Mutating a Minibinder Against a WD40 Repeat Protein

The target is a WD40 repeat protein from an unclassified Frondihabitans.

Target sequence: MIPILQEARWRTLGPGQVCRILVVDSVTGTTRVVHESHDVTYESPNWTPDGLSLIVNAAGRLYSVPAAGGVPTPIASGALDDHNNDHLVSRDGTTIYSSSETTGHLFAVPVGGGEPVQVSPDRDGVFGYFLQGQSPDGGILAFTGAERRDGLDFVSGLFLLDLVSQEVTRLSSWTADSVGCDWSPDDWLYFGSELGAAVRGHSQVYRMRPDGRGVEQLTDDERVNWFPKVSPDRSGVVYLSFPPGTVGHASDVDVIIRSMAPDGSGQRDVLRLTGGQGTLNMNSWAPSSDSFACVSYELEY

Starting binder sequence: MIYRIRITLTNEDDTEIYDLRVESDEELSEEELLDIAMVFIIMVQLNYFPGYIPSLDIEPDDDDDDDD

This is the structural model for those sequences.
């Protein structure tokens, strides 16, 4: 591990801002509050496969929260204390895979807590791993890879990591900024991308096959659309829709969680909230496919 | 060895500043320090400050005496 002093700043709640971990009925948009915080910024819920808990992050740490509602409990991860909002629970429920903010590597942590293990290979040059999904059998991680271009500039792409062979494969043949992928049970990779954008930053939702072929644009509107997440039963896809002109994954803006069929048809609003970064970064569908989790950051005086 | 790296992320209306302090048992080259800073810039910028323009300044070893 490279010795880096932690002078990074984590997102914090502003005066009057309330962080709510929510479970949302995917059809009606009806919400239930799992946990409310006035002083901790929780992010990126995802479910344990048994449906009993949500895994969230805050200020570099991982927490487990009862999905029925309750108090977040820290998950011990040894000396690793820089977990960002890109994390997911393995298909068999034993492992949390997470992205390290300061090293740019992926780590495995026992879901009950324990010593972290680096699972991402070292690469020549500067490379950052941003975890986004896993294959249906759990043997392959899907991630956004960021690599140095010129000077202090970088480019992002869509990649796979085979956990056994350690092979890293680039899927995106383009250089337009892309974030993904969520991997559906029927082998579609869902991602957000500027691939078809006339204006930089205007991301839409796409899907493709795991070999990088069959790229399809699913959304085409004036809003900036990111973070498509497919339900376990493949009945629907939710995505996070930012206001027109948004750059990247802004924090604390008026967003819409929208849903659509797997082929992009039937797009509709599910829930309007103050959110963005931290709200729906990882697939947060409940195993039952009738609801999903998200986080809101409403300003309440 | 203690190295200090200032990372500044700027857009039209906003400036974010990070001060990293790197401790190493071994002497680090300028290239090694740049690589450490670039991993941090990539991780922070992509997650939280997309579209911001980064700059950095790596301070000499003896700057840690100024903290006293």
């Amino acid at each position: 591990m490279i010795p880096i002093l932690q002078e990074a700043r984590w997102r914090t709640l502003g005066p009057g801002q309330v962080c709510r971990i929510l479970v949302v009925d995917s059809v009606t948009g009806t919400t239930r509050v799992v946990h409310e915080s006035h002083d901790v910024t929780y992010e990126s819920p995802n479910w344990t496969p048994d449906g009993l808990s949500l895994i969230v992050n805050a200020a570099g740490r991982l927490y487990s929260v009862p999905a029925a509602g309750g108090v977040p409990t820290p998950i011990a991860s040894g000396a690793l204390d820089d977990h960002n909002n890109d994390h997911l629970v393995s298909r068999d429920g034993t492992t949390i895979y997470s992205s390290s903010e300061t090293t740019g590597h992926l780590f495995a942590v026992p879901v009950g807590g324990g010593e972290p293990v680096q699972v991402s290979p070292d690469r020549d040059g500067v490379f950052g791993y941003f975890l986004q999904g896993q294959s249906p059998d759990g043997g392959i991680l899907a991630f956004t890879g960021a690599e140095r271009r010129d000077g202090l500039d970088f480019v992002s792409g869509l990649f796979l990591l085979d956990l056994v062979s350690q092979e890293v494969t680039r899927l995106s043949s383009w250089t337009a900024d892309s974030v993904g992928c969520d991997w559906s049970p029927d082998d579609w990779l869902y991602f957000g991308s500027e691939l078809g954008a006339a204006v930089r930053g205007h991301s839409q939702v796409y899907r493709m096959r795991p070999d990088g072929r069959g790229v399809e644009q699913l959304t085409d509107d004036e809003r900036v659309n990111w973070f498509p997440k497919v339900s376990p039963d493949r009945s629907g896809v939710v995505y996070l829709s930012f206001p027109p002109g948004t750059v990247g994954h802004a924090s604390d803006v008026d967003v819409i969680i929208r849903s659509m069929a797997p082929d992009g048809s039937g797009q509709r609003d599910v829930l309007r909230l103050t959110g963005g970064q931290g709200t729906l970064n990882m697939n947060s569908w409940a195993p039952s496919s009738d609801s999903f989790a998200c986080v809101s950051y409403e300003l309440e005086y | 060895m203690i190295y200090r790296i200032r990372i500044t992320l700027t857009n039209e209306d906003d400036t974010e500043i990070y001060d990293l302090r790197v401790e190493s048992d071994e002497e680090l080259s300028e290239e090694e320090l740049l690589d450490i800073a670039m991993v941090f810039i990539i991780m922070v910028q992509l997650n939280y400050f997309p579209g911001y323009i980064p700059s950095l300044d790596i301070e000499p070893d003896d700057d840690d005496d100024d903290d006293d």

All structures and outcomes here are computed predictions, not measurements, and real binding may differ.

1. Q: In the binder's helix, Ile42 packs against target Phe130, Ala146, Glu147 and Phe154. What does mutating isoleucine 42 to aspartate do? A: The modelled interaction gets weaker, so the starting design remains the template, meaning the best design so far. The mutant has no reliable placement on the target. Burying a carboxylate among aromatic rings and beside Glu147 is probably costly.

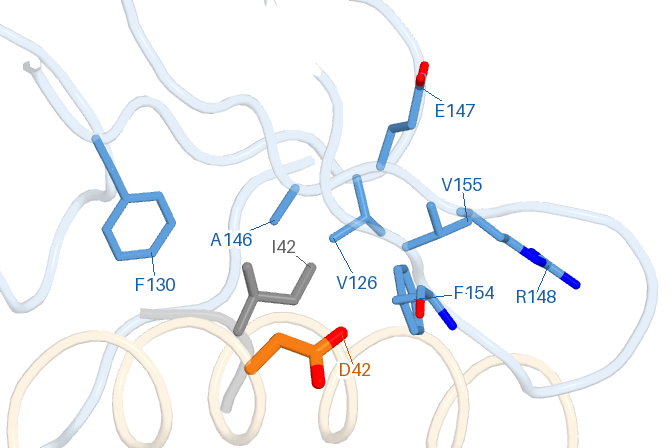
Isoleucine 42 to aspartate near Phe130, Ala146, Glu147 and Phe154, with the old side chain gray, the new one orange and target residues blue. Here and below, any dashes link polar atoms that lie close in one sampled model; some don't hold up in repeat predictions, and the text doesn't count them.

2. Q: Binder Met38, on the same helix, rests against target Val126, Arg148 and Leu152. What follows from changing methionine 38 to tryptophan? A: The modelled interaction holds level, and the template stays. Tryptophan also reaches target Phe127, Ala146, Glu147 and Phe154, and hydrogen bonds to the backbone of Leu152 and Asp153. However, binder Ile42, Met43 and Gln45 lose some packing, which may cancel the gain.

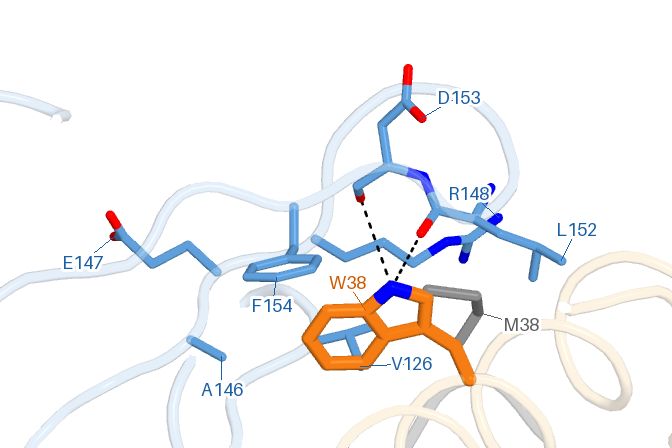
Methionine 38 to tryptophan, with target Val126, Arg148, Leu152, Asp153 and Phe154.

3. Q: Helix residue Leu34 of the binder leans on target Arg148. How does leucine 34 to phenylalanine fare? A: This mutant gives a weaker modelled interaction and is dropped. Its position on the target is uncertain, so contacts offer no explanation, though the rigid ring may fit poorly.

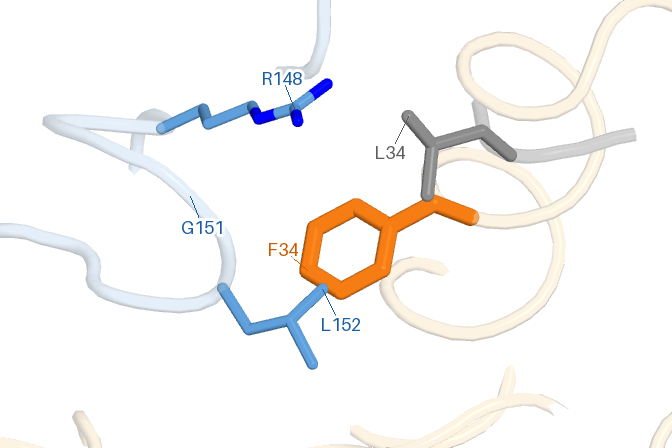
Leucine 34 to phenylalanine, laid onto the earlier design's pose, with target Arg148, Gly151 and Leu152.

4. Q: Gly51, in a binder loop, only grazes target Val247. What happens with glycine 51 to isoleucine? A: The modelled interaction weakens, and glycine is retained. No dependable binding arrangement emerges. Glycine allows backbone angles that a branched residue resists, and this loop may need them.

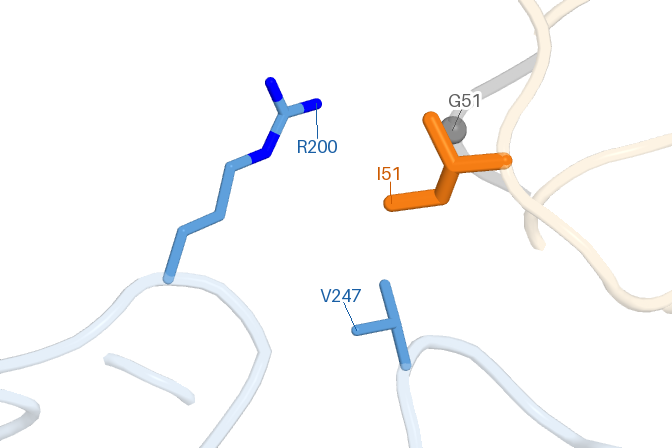
Glycine 51 to isoleucine, with target Arg200 and Val247.

5. Q: Leu20, on the binder's second strand, has no lasting contact with the target. What is the effect of leucine 20 to isoleucine? A: A weaker modelled interaction leaves the template in place. The mutant cannot be docked with confidence. Interface contacts do not explain this, but the altered branching might disturb the binder's own packing.

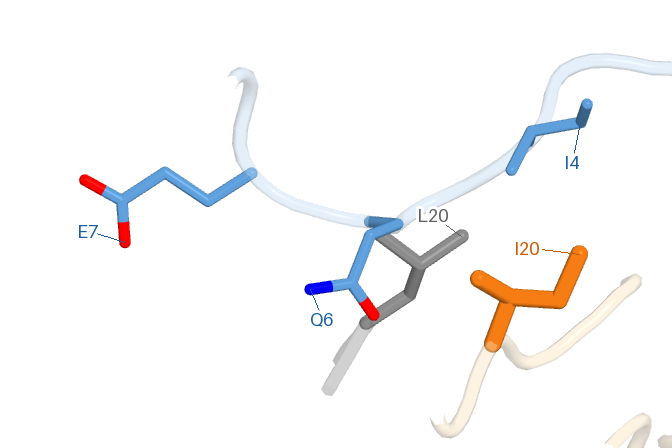
Leucine 20 to isoleucine, with target Ile4, Gln6 and Glu7.

6. Q: Binder Ile42 sits among target Phe130, Ala146, Glu147 and Phe154. How does isoleucine 42 to tyrosine compare? A: The modelled interaction is weaker, and isoleucine stays. Again the placement is unreliable. Taken with the aspartate mutant, this suggests a site suited to a medium, nonpolar side chain.

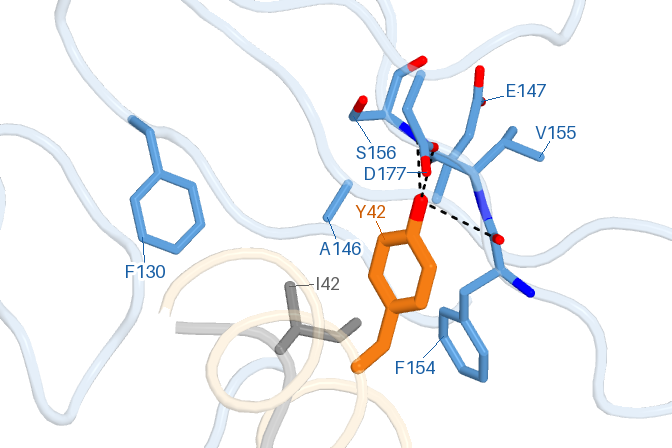
Isoleucine 42 to tyrosine, with target Phe130, Ala146, Glu147, Phe154 and Ser156.

7. Q: Binder Met38 touches target Val126, Arg148 and Leu152. What comes of methionine 38 to aspartate? A: The modelled interaction gets much stronger, and this mutant becomes the template. Aspartate lets go of Leu152, keeps Val126 and forms a salt bridge with Arg148. Binder Ile42 trades target Phe130 for Val126 and Arg148, while binder Phe40 gains target Glu101. Since tryptophan's extra packing brought no benefit, pairing with the arginine's charge is the likely source of the gain.

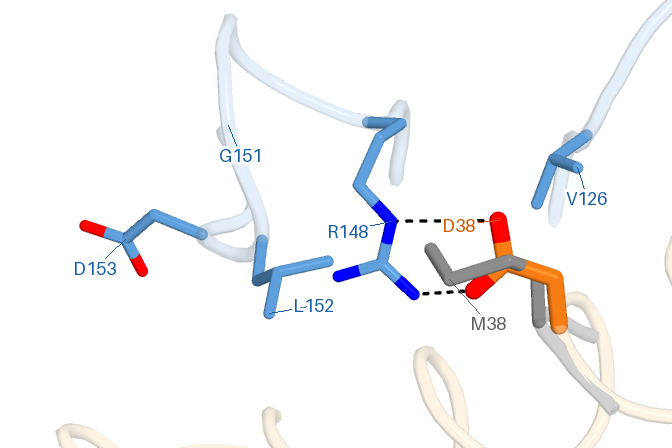
Methionine 38 to aspartate, with target Val126, Arg148 and Leu152.

8. Q: Asn47, in the binder's helix, hydrogen bonds to target Glu101, packs on Phe130 and makes a backbone hydrogen bond with Gln277. What does asparagine 47 to lysine bring? A: The modelled interaction strengthens, making this the new template, with both Asp38 and Lys47. Lysine gives up Glu101 but hydrogen bonds to target Asn85 and forms a salt bridge with Asp86, preserving the Phe130 and Gln277 contacts. Its long chain probably suits the site by lying against the ring while carrying a positive charge to the acid.

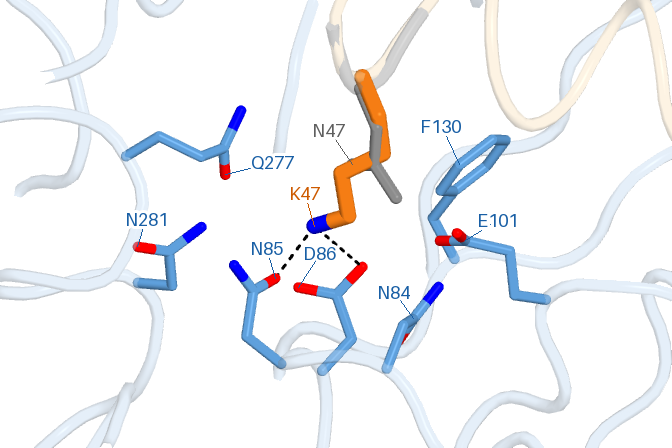
Asparagine 47 to lysine, with target Asn85, Asp86, Glu101, Phe130 and Gln277.

9. Q: Asp35 of the binder's helix now just brushes target Val126. What does aspartate 35 to glutamate do? A: The modelled interaction is essentially unchanged, and the mutation is not kept. Glutamate only skims target Gly125 and Val126, and binder Lys47 adds packing on target Gln277. With no charged partner, the longer acid seems to have little to offer.

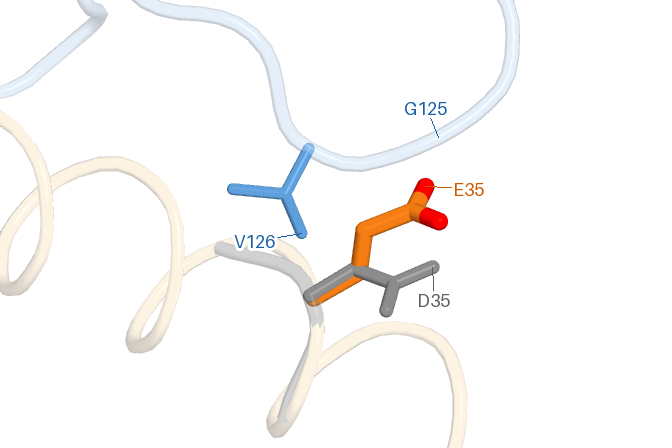
Aspartate 35 to glutamate, with target Gly125 and Val126.

10. Q: In the template's helix, Gln45 hydrogen bonds to target Arg148 and the backbone of Leu152, and packs on Phe154. How does glutamine 45 to valine turn out? A: The modelled interaction gets weaker, so glutamine remains. Valine makes no consistent target contact, and packing shifts elsewhere along the helix. It is probably too short to reach, and its side chain cannot hydrogen bond.

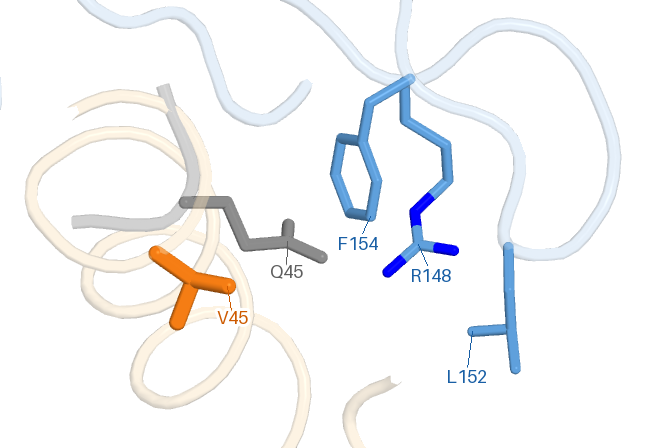
Glutamine 45 to valine, with target Arg148, Leu152 and Phe154.

11. Q: Leu28 lies in a binder loop with no persistent target contact. What results from leucine 28 to methionine? A: The modelled interaction stays about the same, as does the choice of template. Methionine touches target Ile2, and binder Lys47 packs on target Gln277. A contact so near the end of the target chain may be worth little.

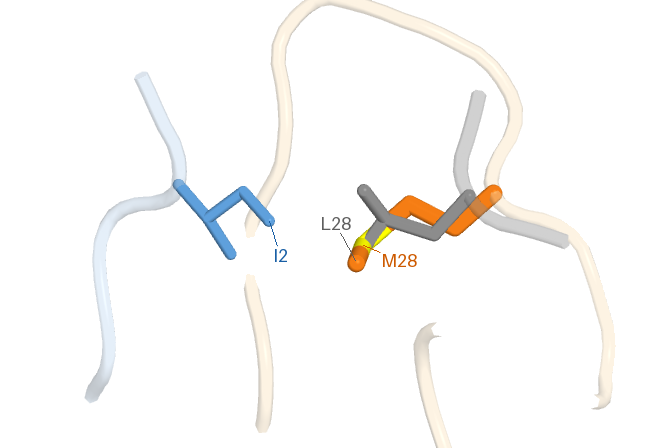
Leucine 28 to methionine, with target Ile2.

12. Q: Binder Gln45 hydrogen bonds with target Arg148 and Leu152 and lies against Phe154. What about glutamine 45 to arginine? A: The modelled interaction becomes much weaker, and the mutant is set aside. Arginine loses those contacts and comes close to target Arg200. Both replacements here forfeit glutamine's hydrogen bonds, and repulsion between positive charges likely adds to arginine's cost.

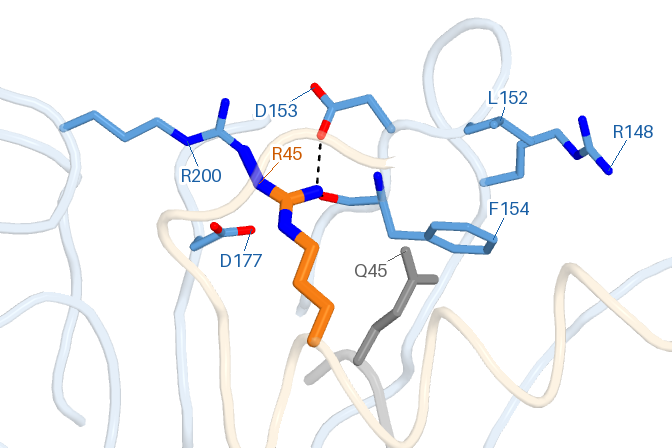
Glutamine 45 to arginine, with target Arg148, Leu152, Phe154 and Arg200.

13. Q: Glu23, on the binder's second strand, makes slight contact with target Ile4. What happens with glutamate 23 to glutamine? A: Little changes in the modelled interaction, and the template stands. Glutamine has no regular target partner, although binder Pro50 picks up target Phe154. The charge at this outlying position appears unimportant.

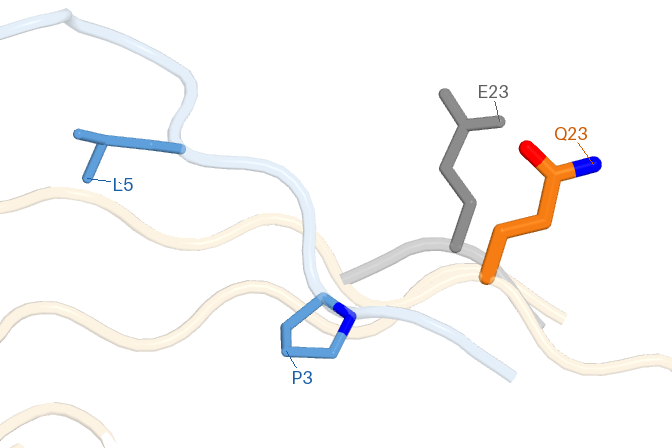
Glutamate 23 to glutamine, with target Pro3 and Leu5.

14. Q: Binder Asp38 packs on target Val126 and pairs with Arg148. How does aspartate 38 to glutamate perform? A: The modelled interaction is comparable, so aspartate carries forward. Glutamate keeps both the packing and the salt bridge, and binder Ile53 gains target Leu152. The negative charge seems to matter more than the exact length.

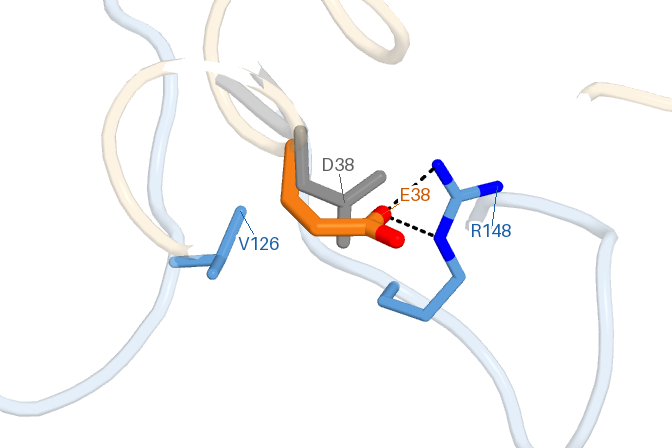
Aspartate 38 to glutamate, with target Val126 and Arg148.

15. Q: Met43, in the binder's helix, packs against target Glu101, Gly104, Gly128 and Phe130. What is the result of methionine 43 to isoleucine? A: The modelled interaction weakens, and methionine is kept. Isoleucine touches the same residues, but binder Val44 loses target Glu101. The contacts explain little, though flexible, unbranched methionine may settle better against the glycines.

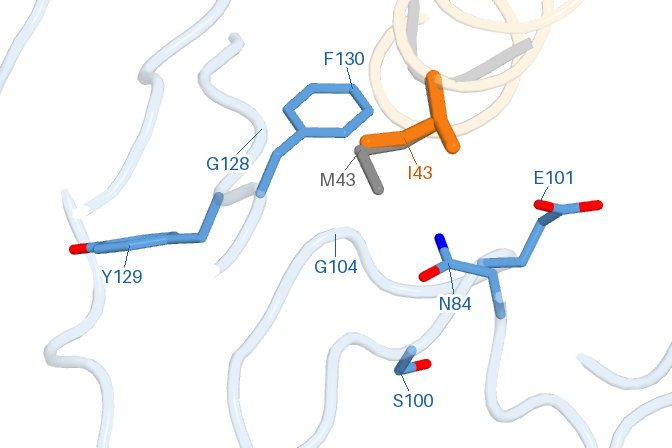
Methionine 43 to isoleucine, with target Glu101, Gly104, Gly128 and Phe130.

The best design is mutant 8, combining methionine 38 to aspartate with asparagine 47 to lysine. Its modelled interaction is much stronger than the starting design's, and its interface is predicted with confidence.

Final binder sequence: MIYRIRITLTNEDDTEIYDLRVESDEELSEEELLDIADVFIIMVQLKYFPGYIPSLDIEPDDDDDDDD

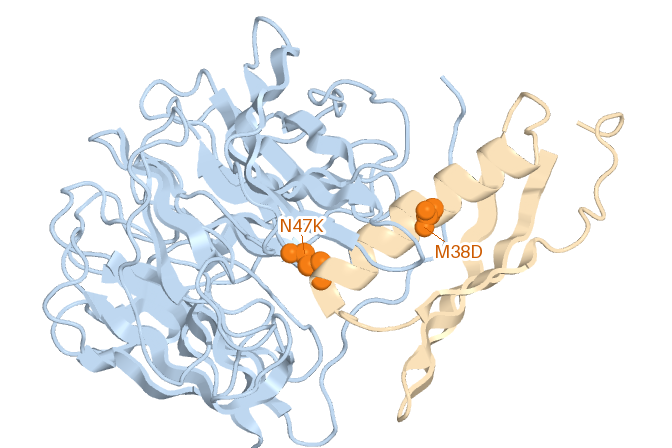
The whole final complex, with the target pale blue, the binder pale orange and the side chains that differ from the start as orange spheres.

For this target, the predictions favor a helix with nonpolar packing flanked by complementary charges. Binder position 38 wants aspartate or glutamate facing target Arg148, and position 47 does well with lysine reaching target Asn85 and Asp86. Between them, the preferred residues are isoleucine at 42 against target Ala146 and Phe154, methionine at 43 over target Gly104, Gly128 and Phe130, and glutamine at 45 to hydrogen bond with target Arg148 and Leu152. Binder Phe40 and Leu46 add packing but were never varied.

The predictions disfavor an acid or a bulky ring at binder position 42, isoleucine at 43, and valine or especially arginine at 45. Binder Leu20, Leu34 and Gly51 are best left as they are despite their sparse or absent target contact, while the conservative mutations at 23, 28 and 35 make little predicted difference.